Substitutions in a minibinder against a Nocardia ATP-binding protein

The target was an ATP-binding protein from Nocardia, or possibly one domain of it.

Target sequence: MRVITCAFGAPATETTTVAVRIPADARHLALIRAMTDTVCLVADVPFDAAADIRLAINEAATMLLVGAAPGSVLGCAFTYGADRMSVRVDSVAAFGDEVPEGDPLSWELVRMLTSSLSISRDPFDSEIGGYPTVIEFSWERGPFDDT

Starting binder sequence: SDNITITVEKGGREKVFTLEEIKKVVDEEESDFLKKGLEKFETNNYSEPDDRKRLHFITLALDKDFN

Structure prediction before any mutation:
């Protein structure tokens, strides 16, 4: 059913998605890091939060590269509005083993620094030749200021 | 031969920029600053503060072309 925009309330929050898709190759991680910095600047993300987002993306992209099917694509999508950024990092895994876990200390830090963190892997998809794998997390602007 | 794309999506509209399309948008800006940024983009070298600024303005140029 359609979202109702009501005369009494603000319209639905407008969001922008910027996504980059690259060959699943470590040579391109620098581009993902640079895009992260760029999108955080455009979205007016505070410096410390941008550093946290960079850490999370670096860990997610590195982990997905390890299991990536040969010749596959790594995707990184940033969806942002006034008070929130969501990040989705995706790849096609070569093997259907359990959903990968990164370094436990790094992932615990990511979980503490983001509003959410989920990791999922779909069943084998014959059209893409592997297991679609997604890591998602978000950041939300805090409700209080300097205190 | 690398298949690098940047996608901008807003309000249900979507535009995909291939490397060739990024180059075209940068060329239309007629800016040496942005052309140098494209070189950094192509060589994947984002080590200096100005590199991030250049990528930022390239991204804004793509957003402008989207609209």
């Amino acid at each position: 059913m359609r979202v109702i925009t009501c005369a009494f309330g603000a319209p639905a929050t407008e969001t922008t998605t910027v996504a980059v898709r690259i060959p699943a190759d470590a040579r391109h991680l620098a581009l993902i890091r640079a895009m992260t910095d760029t999108v955080c600047l455009v979205a007016d993300v505070p410096f410390d939060a941008a550093a946290d987002i960079r850490l999370a993306i670096n860990e997610a992209a590195t982990m997905l590269l390890v299991g990536a099917a040969p010749g596959s694509v790594l995707g990184c999508a940033f969806t942002y509005g006034a008070d929130r950024m969501s990040v989705r990092v995706d790849s096609v895994a070569a093997f259907g083993d359990e959903v990968p876990e990164g370094d436990p200390l790094s992932w615990e830090l990511v979980r503490m620094l983001t509003s959410s963190l989920s990791i999922s892997r779909d069943p084998f998809d014959s059209e893409i030749g592997g297991y679609p794998t997604v890591i998602e997390f978000s950041w939300e602007r805090g409700p209080f200021d300097d205190t | 031969s690398d298949n690098i794309t940047i996608t901008v999506e807003k309000g249900g509209r979507e535009k995909v920029f291939t490397l060739e399309e990024i180059k075209k948008v940068v060329d239309e800006e007629e800016s040496d600053f942005l052309k140098k940024g494209l070189e950094k983009f192509e060589t994947n070298n984002y080590s200096e503060p100005d590199d991030r600024k250049r990528l930022h303005f390239i991204t804004l140029a793509l957003d402008k072309d989207f609209n």

Every structure and binding outcome described here was predicted by computer, not measured.

The first candidate changed the binder's phenylalanine 41 to threonine. In the starting design, which served as the baseline, this second-helix residue rested against the target's Leu31. The variant was predicted to be a weaker binder. Thr41 found no lasting contact, the binder shifted, and its Tyr46 and Arg52 lost their respective contacts with target Ala30 and Asp37. A small polar side chain probably could not replace the ring as a hydrophobic anchor.

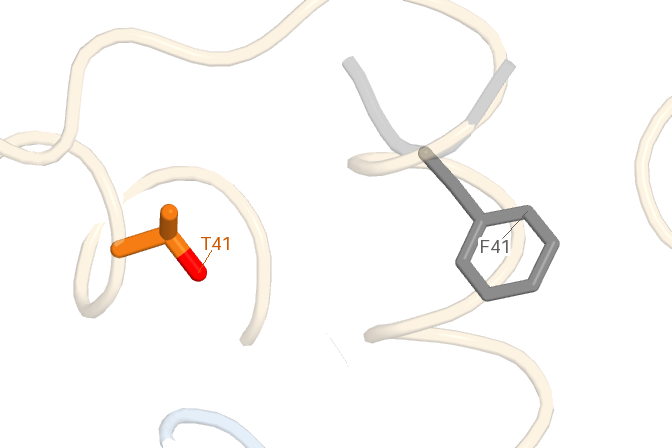
Phenylalanine 41 (gray) to threonine (orange), with the old binder overlaid on the new pose and no target residue (otherwise blue) near enough to draw. Each close-up shows one of several predicted models, with close polar atoms joined by dashes; the text follows the consensus of the predictions, so the two can differ.

Lysine 10 to methionine altered a residue in the binder's first strand that lay against target Thr16. Judged against the baseline, the modelled hold was looser. Met10 still touched Thr16, so the contacts did not explain the decline.

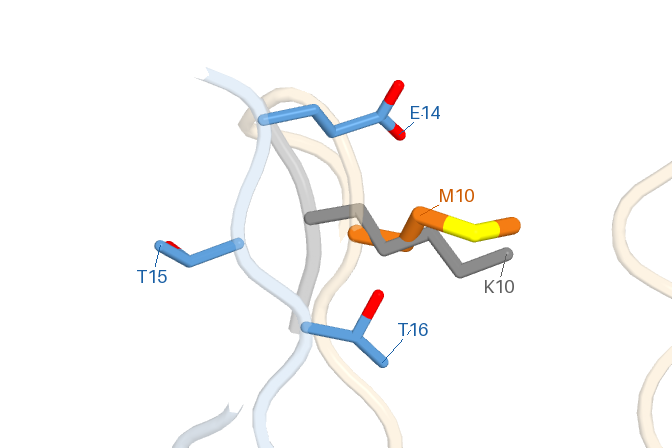
Lysine 10 to methionine, beside target Glu14, Thr15 and Thr16.

The same strand, which paired with a target strand through backbone hydrogen bonds, was the site of isoleucine 6 to methionine. Ile6 had nestled against the target's Val20 and Met35. Built from the baseline, this candidate was the weaker binder in the prediction. Met6 kept both partners, but its flexible chain may have fitted them less snugly than branched isoleucine.

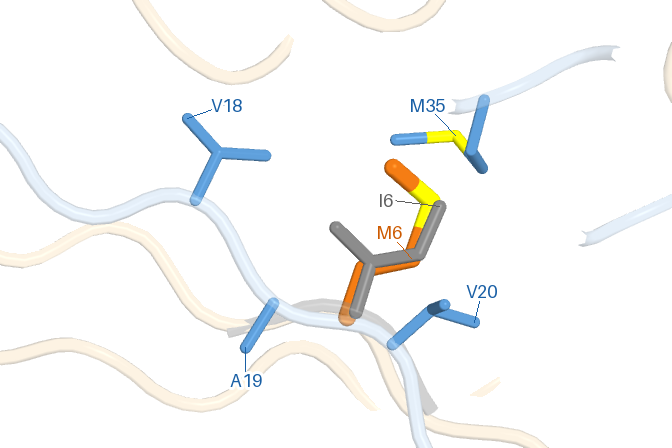
Isoleucine 6 to methionine, with target Val18, Ala19, Val20 and Met35.

In the binder's third helix, histidine 56 to leucine replaced a ring that touched target Thr38 and Leu41. Following this substitution, the binder was expected to bind about as tightly as the baseline, which stayed unchanged. Leu56 kept only Thr38, suggesting that the contact with target Leu41 added little.

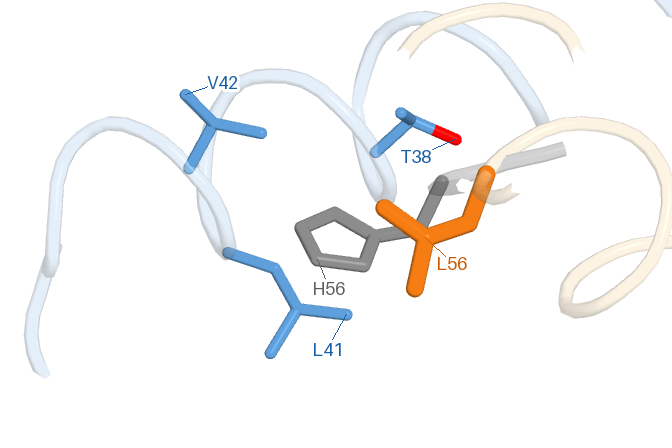
Histidine 56 to leucine, near target Thr38, Leu41 and Val42.

Tyrosine 46 to valine changed a binder loop residue that leaned on the target's Ala30. It was computed to reduce affinity. Val46 only grazed Ala30, probably because it lacked the reach of the aromatic ring.

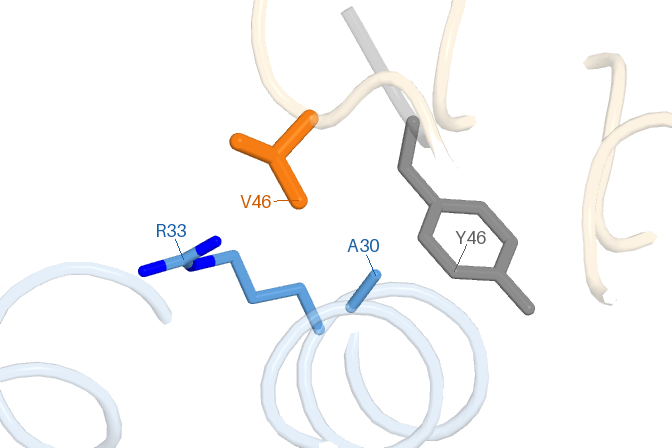
Tyrosine 46 to valine, with target Ala30 and Arg33 and the old binder overlaid on the new pose.

Nearby in that loop, asparagine 44 to phenylalanine replaced a side chain lying against target Arg27 and His28. The calculations indicated that this disfavored complex formation. Phe44 made no consistent contact with the target, so the added bulk apparently offered nothing in exchange for the lost packing.

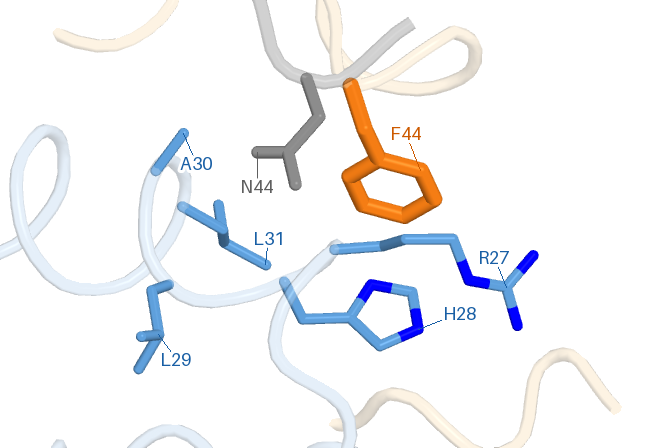
Asparagine 44 to phenylalanine, beside the target stretch from Arg27 to Leu31.

Isoleucine 4 to tyrosine fell in the loop leading into the binder's first strand, where Ile4 sat among the target's Ile22, His28 and Leu31. This candidate was predicted to be a weaker binder than the baseline. It could not be placed reliably on the target, perhaps because a long ring with a polar tip fitted this largely hydrophobic site poorly.

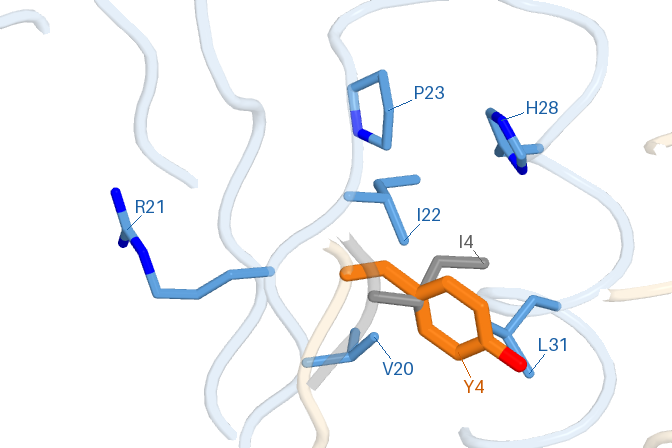
Isoleucine 4 to tyrosine, with target residues including Ile22, His28 and Leu31.

Lysine 10 to glycine removed the binder side chain that met target Thr16. Compared with the baseline, the predicted grip was far looser, and no trustworthy bound arrangement emerged. Glycine tends to destabilize strands, which may explain why it cost more here than methionine had.

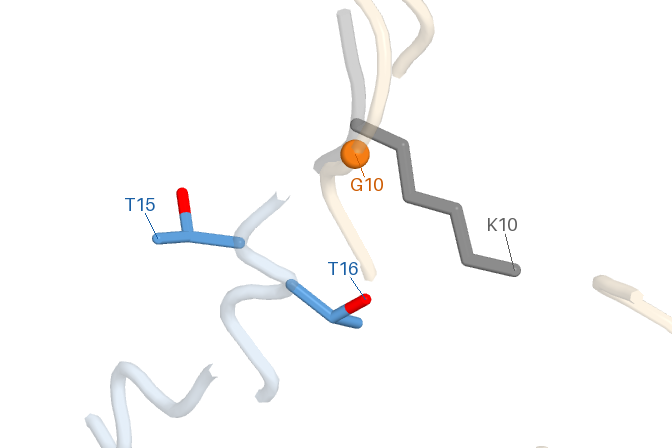
Lysine 10 to glycine, next to target Thr15 and Thr16.

Another candidate changed tyrosine 46 to phenylalanine, removing the hydroxyl from the binder ring that touched target Ala30. It was modelled as neither clearly stronger nor weaker, and the baseline kept its tyrosine. Phe46 lay against target Leu31 instead, while the binder's Ile6 lost contact with target Met35. Set beside the valine result, this suggested that the ring mattered more than the hydroxyl.

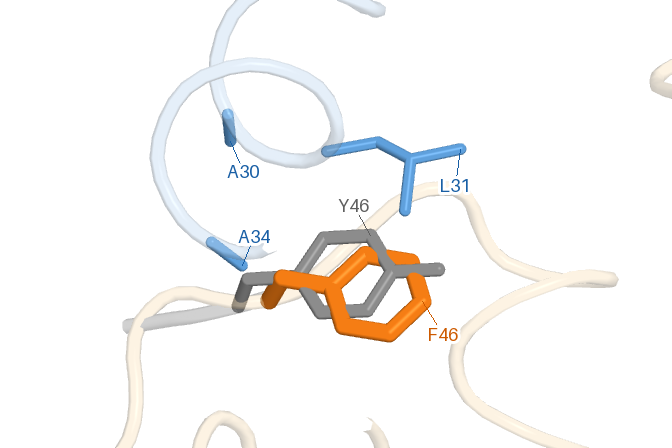
Tyrosine 46 to phenylalanine, with target Ala30, Leu31 and Ala34 and the old binder overlaid on the new pose.

Isoleucine 6 to alanine shortened the strand residue facing the target's Val20 and Met35. The resulting binder was expected to bind much less tightly. Its position on the target became uncertain, and a lone methyl group was probably too small to cover those hydrophobic partners.

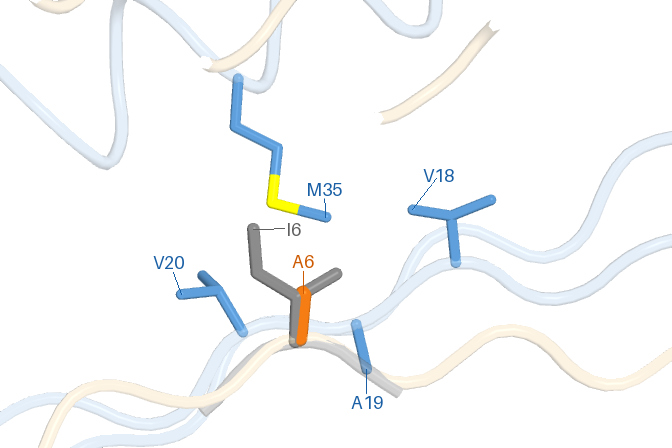
Isoleucine 6 to alanine, with target Val18, Ala19, Val20 and Met35.

Tyrosine 46 to asparagine put a small amide in place of the loop ring beside target Ala30. This was predicted to be an affinity-reducing change. Asn46 held no stable contact with the target, again hinting that the position needed an aromatic ring's reach.

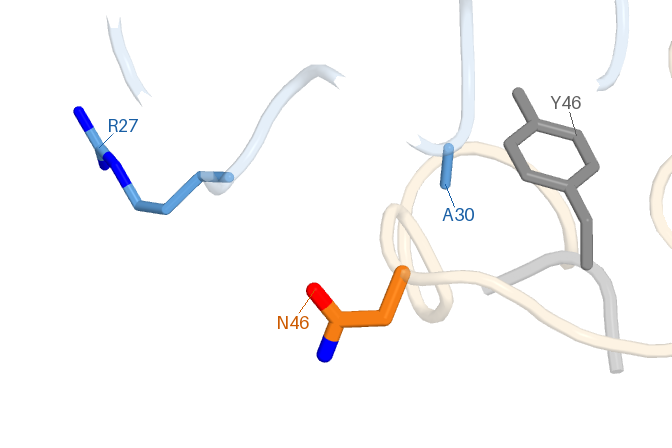
Tyrosine 46 to asparagine, with target Arg27 and Ala30 and the old binder overlaid on the new pose.

Isoleucine 4 to phenylalanine revisited the binder's contact with target Ile22, His28 and Leu31. In the calculations, it made complex formation less favorable. Phe4 retained Ile22 and Leu31 but lost His28. Hydrophobicity alone seemed insufficient, with a flat ring fitting less well than a compact, branched chain.

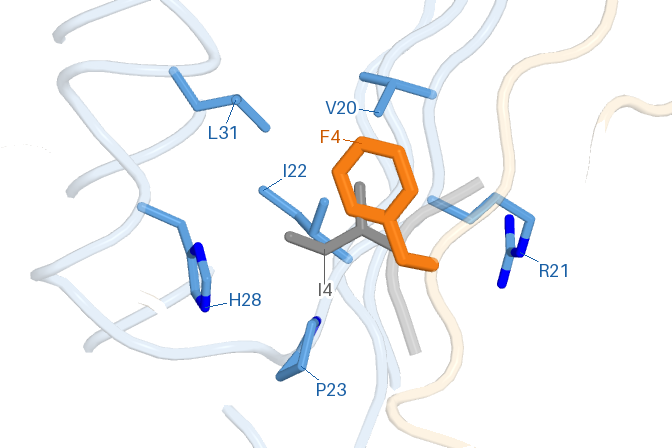
Isoleucine 4 to phenylalanine, with target residues including Ile22, His28 and Leu31.

Isoleucine 4 to glutamate brought a negative charge to the position that had touched those same target residues. The variant was predicted to be a far weaker binder than the baseline. It had no dependable placement, plausibly because burying a carboxylate against the target's Ile22 and Leu31 would be costly.

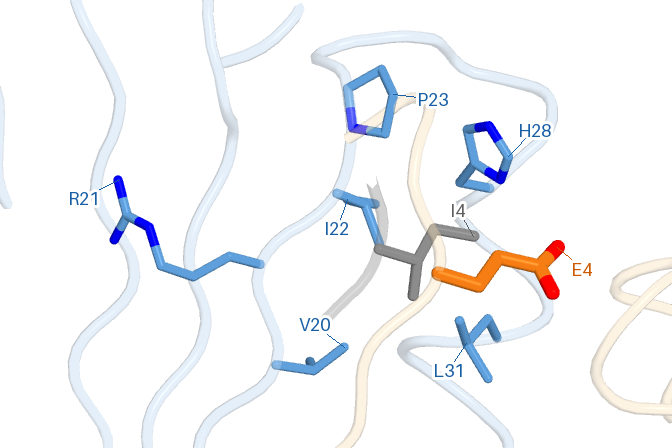
Isoleucine 4 to glutamate, overlaid on the earlier design's pose near target Ile22, His28 and Leu31.

Asparagine 44 to valine placed a branched side chain at the loop position adjoining target Arg27 and His28. Judged against the baseline, the computed hold was looser. The binder shifted, leaving Val44 just brushing target Ala30. Valine restricts the backbone and may have pushed the loop into a less suitable shape.

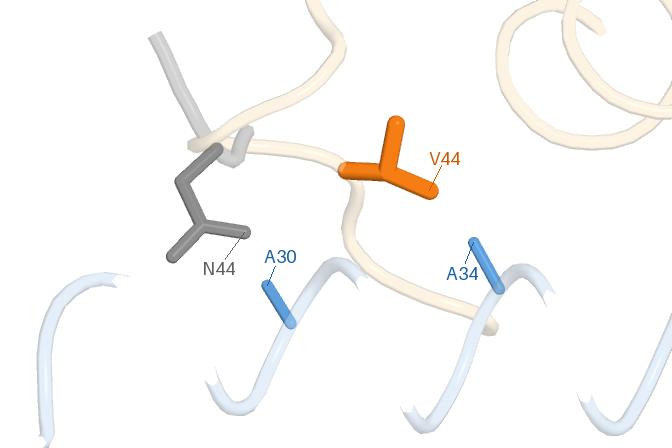
Asparagine 44 to valine, with target Ala30 and Ala34 and the old binder overlaid on the new pose.

Isoleucine 4 to lysine introduced a positive charge where the binder had met target Ile22, His28 and Leu31. This candidate was by far the weaker binder in the modelled comparison with the baseline, and its bound position was unresolved. With both charges faring worse than either ring, the likely problem was placing any charge on this greasy patch.

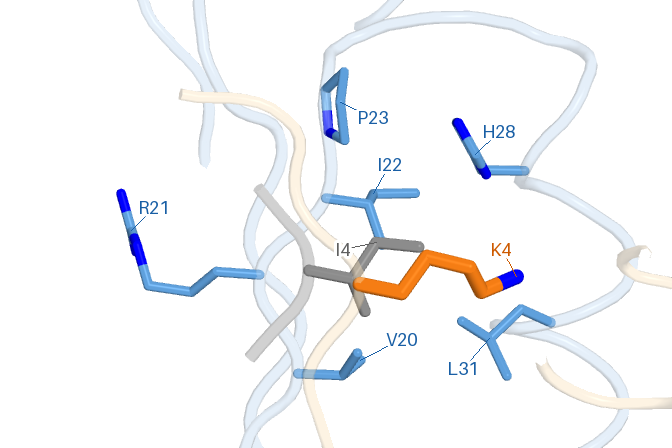
Isoleucine 4 to lysine, overlaid on the earlier design's pose near target Ile22, His28 and Leu31.

Asparagine 44 to glycine removed the loop side chain that rested on the target's Arg27 and His28. Following this substitution, the binder was expected to bind far more tightly, and it became the new baseline. Gly44 only skimmed those residues, so direct contacts did not account for the gain. Glycine can adopt backbone angles that are harder for asparagine and harder still for phenylalanine or valine, which may have let the loop settle with less strain.

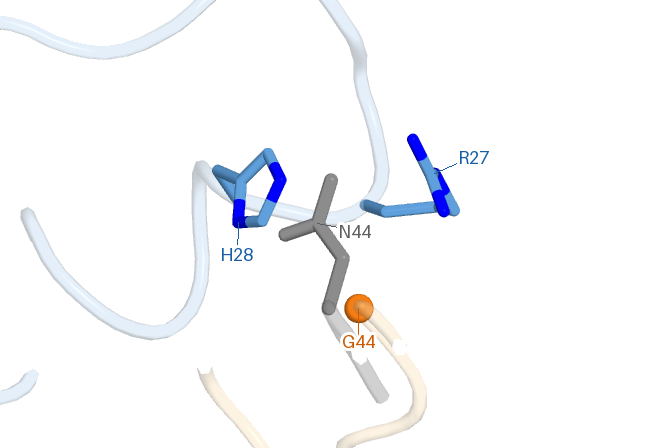
Asparagine 44 to glycine, with target Arg27 and His28 and the old binder overlaid on the new pose.

With Gly44 in place, isoleucine 6 to leucine moved the branch point of the strand side chain that touched target Val20 and Met35. The change was computed to lower affinity and was not kept. Leu6 reached Met35 but no longer Val20. Together with methionine and alanine, it suggested that this site was sensitive to shape as well as size.

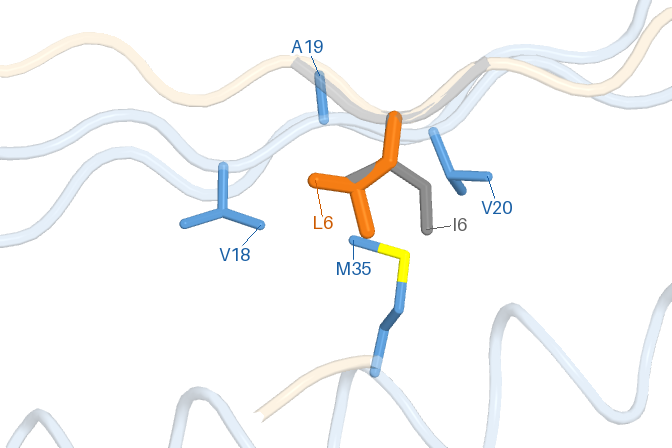
Isoleucine 6 to leucine, with target Val18, Ala19, Val20 and Met35.

Arginine 52 to glutamate reversed a charge in the binder's third helix. In the baseline, Arg52 touched target Ala34 and formed a salt bridge with Asp37, but also sat near the target's positive Arg54. The calculations indicated that the reversal favored complex formation, and it joined Gly44 in the baseline. Glu52 lay against target Arg33 and formed salt bridges with both Arg33 and Arg54. These attractions probably outweighed its proximity to the negative Asp37 and the loss of the contact between binder Ile4 and target His28.

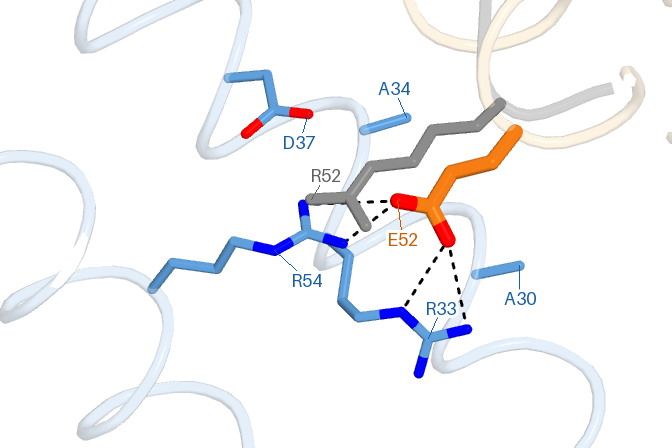
Arginine 52 to glutamate, among target Ala30, Arg33, Ala34, Asp37 and Arg54.

Phenylalanine 41 to leucine exchanged the second-helix ring resting on target Leu31 for an aliphatic side chain. This candidate was predicted to be a stronger binder than the baseline and was carried forward. The binder's Leu41 still met Leu31, so the contacts alone did not explain the improvement. Leucine may have fitted more comfortably than the ring while supplying the hydrophobic bulk that threonine lacked.

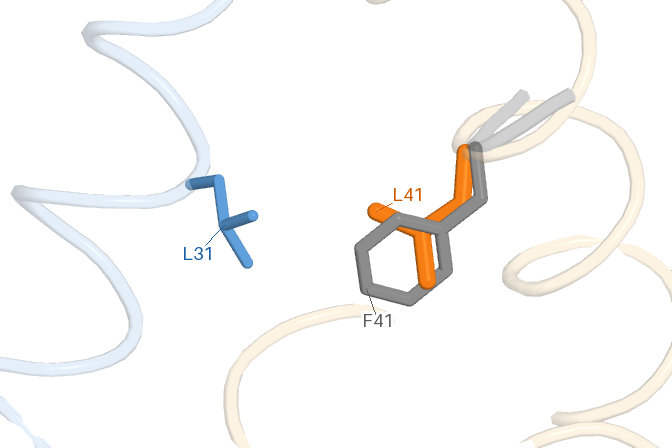
Phenylalanine 41 to leucine, beside target Leu31.

The best design overall combined asparagine 44 to glycine, arginine 52 to glutamate and phenylalanine 41 to leucine. It was predicted to bind far better than the starting design, with a confidently modelled interface.

Final binder sequence: SDNITITVEKGGREKVFTLEEIKKVVDEEESDFLKKGLEKLETGNYSEPDDEKRLHFITLALDKDFN

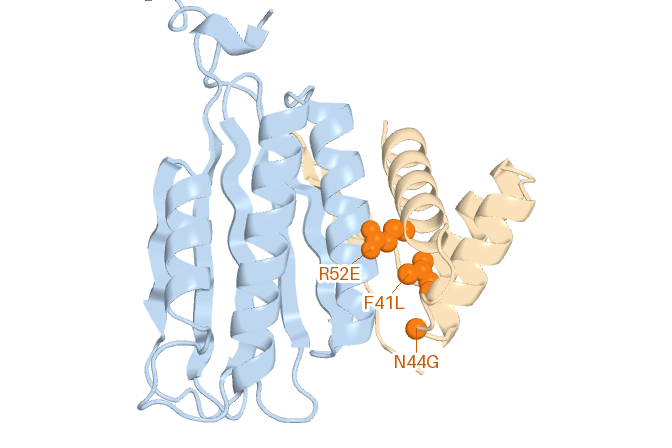
The whole final complex, with the target in pale blue, the binder in pale orange and the side chains that differ from the start as orange spheres.

For this target, the predictions favored a binder that paired a strand with the target's own, using backbone hydrogen bonds from binder Thr5, Thr7 and Glu9 to target Arg21, Ala19 and Thr17. Around that pairing, they preferred isoleucine at position 4, against target Ile22, and at position 6, against target Val20 and Met35. Lysine was the best residue tried at position 10. The costliest choices were a charge at 4, alanine at 6 and glycine at 10, though rings at 4 and other hydrophobic shapes at 6 also lost ground.

Along the target's helical face, the predictions favored leucine at binder position 41 to cover target Leu31, glycine at loop position 44, an aromatic ring at 46, and glutamate at 52 to pair with target Arg33 and Arg54. The binder's Leu55, His56, Thr59 and Leu60 completed the packing between target Ala30 and Thr38. Of these, only position 56 was varied, and it tolerated leucine. On this face, the predictions argued against a small polar residue at 41, bulky or branched side chains at 44, and giving up the ring at 46.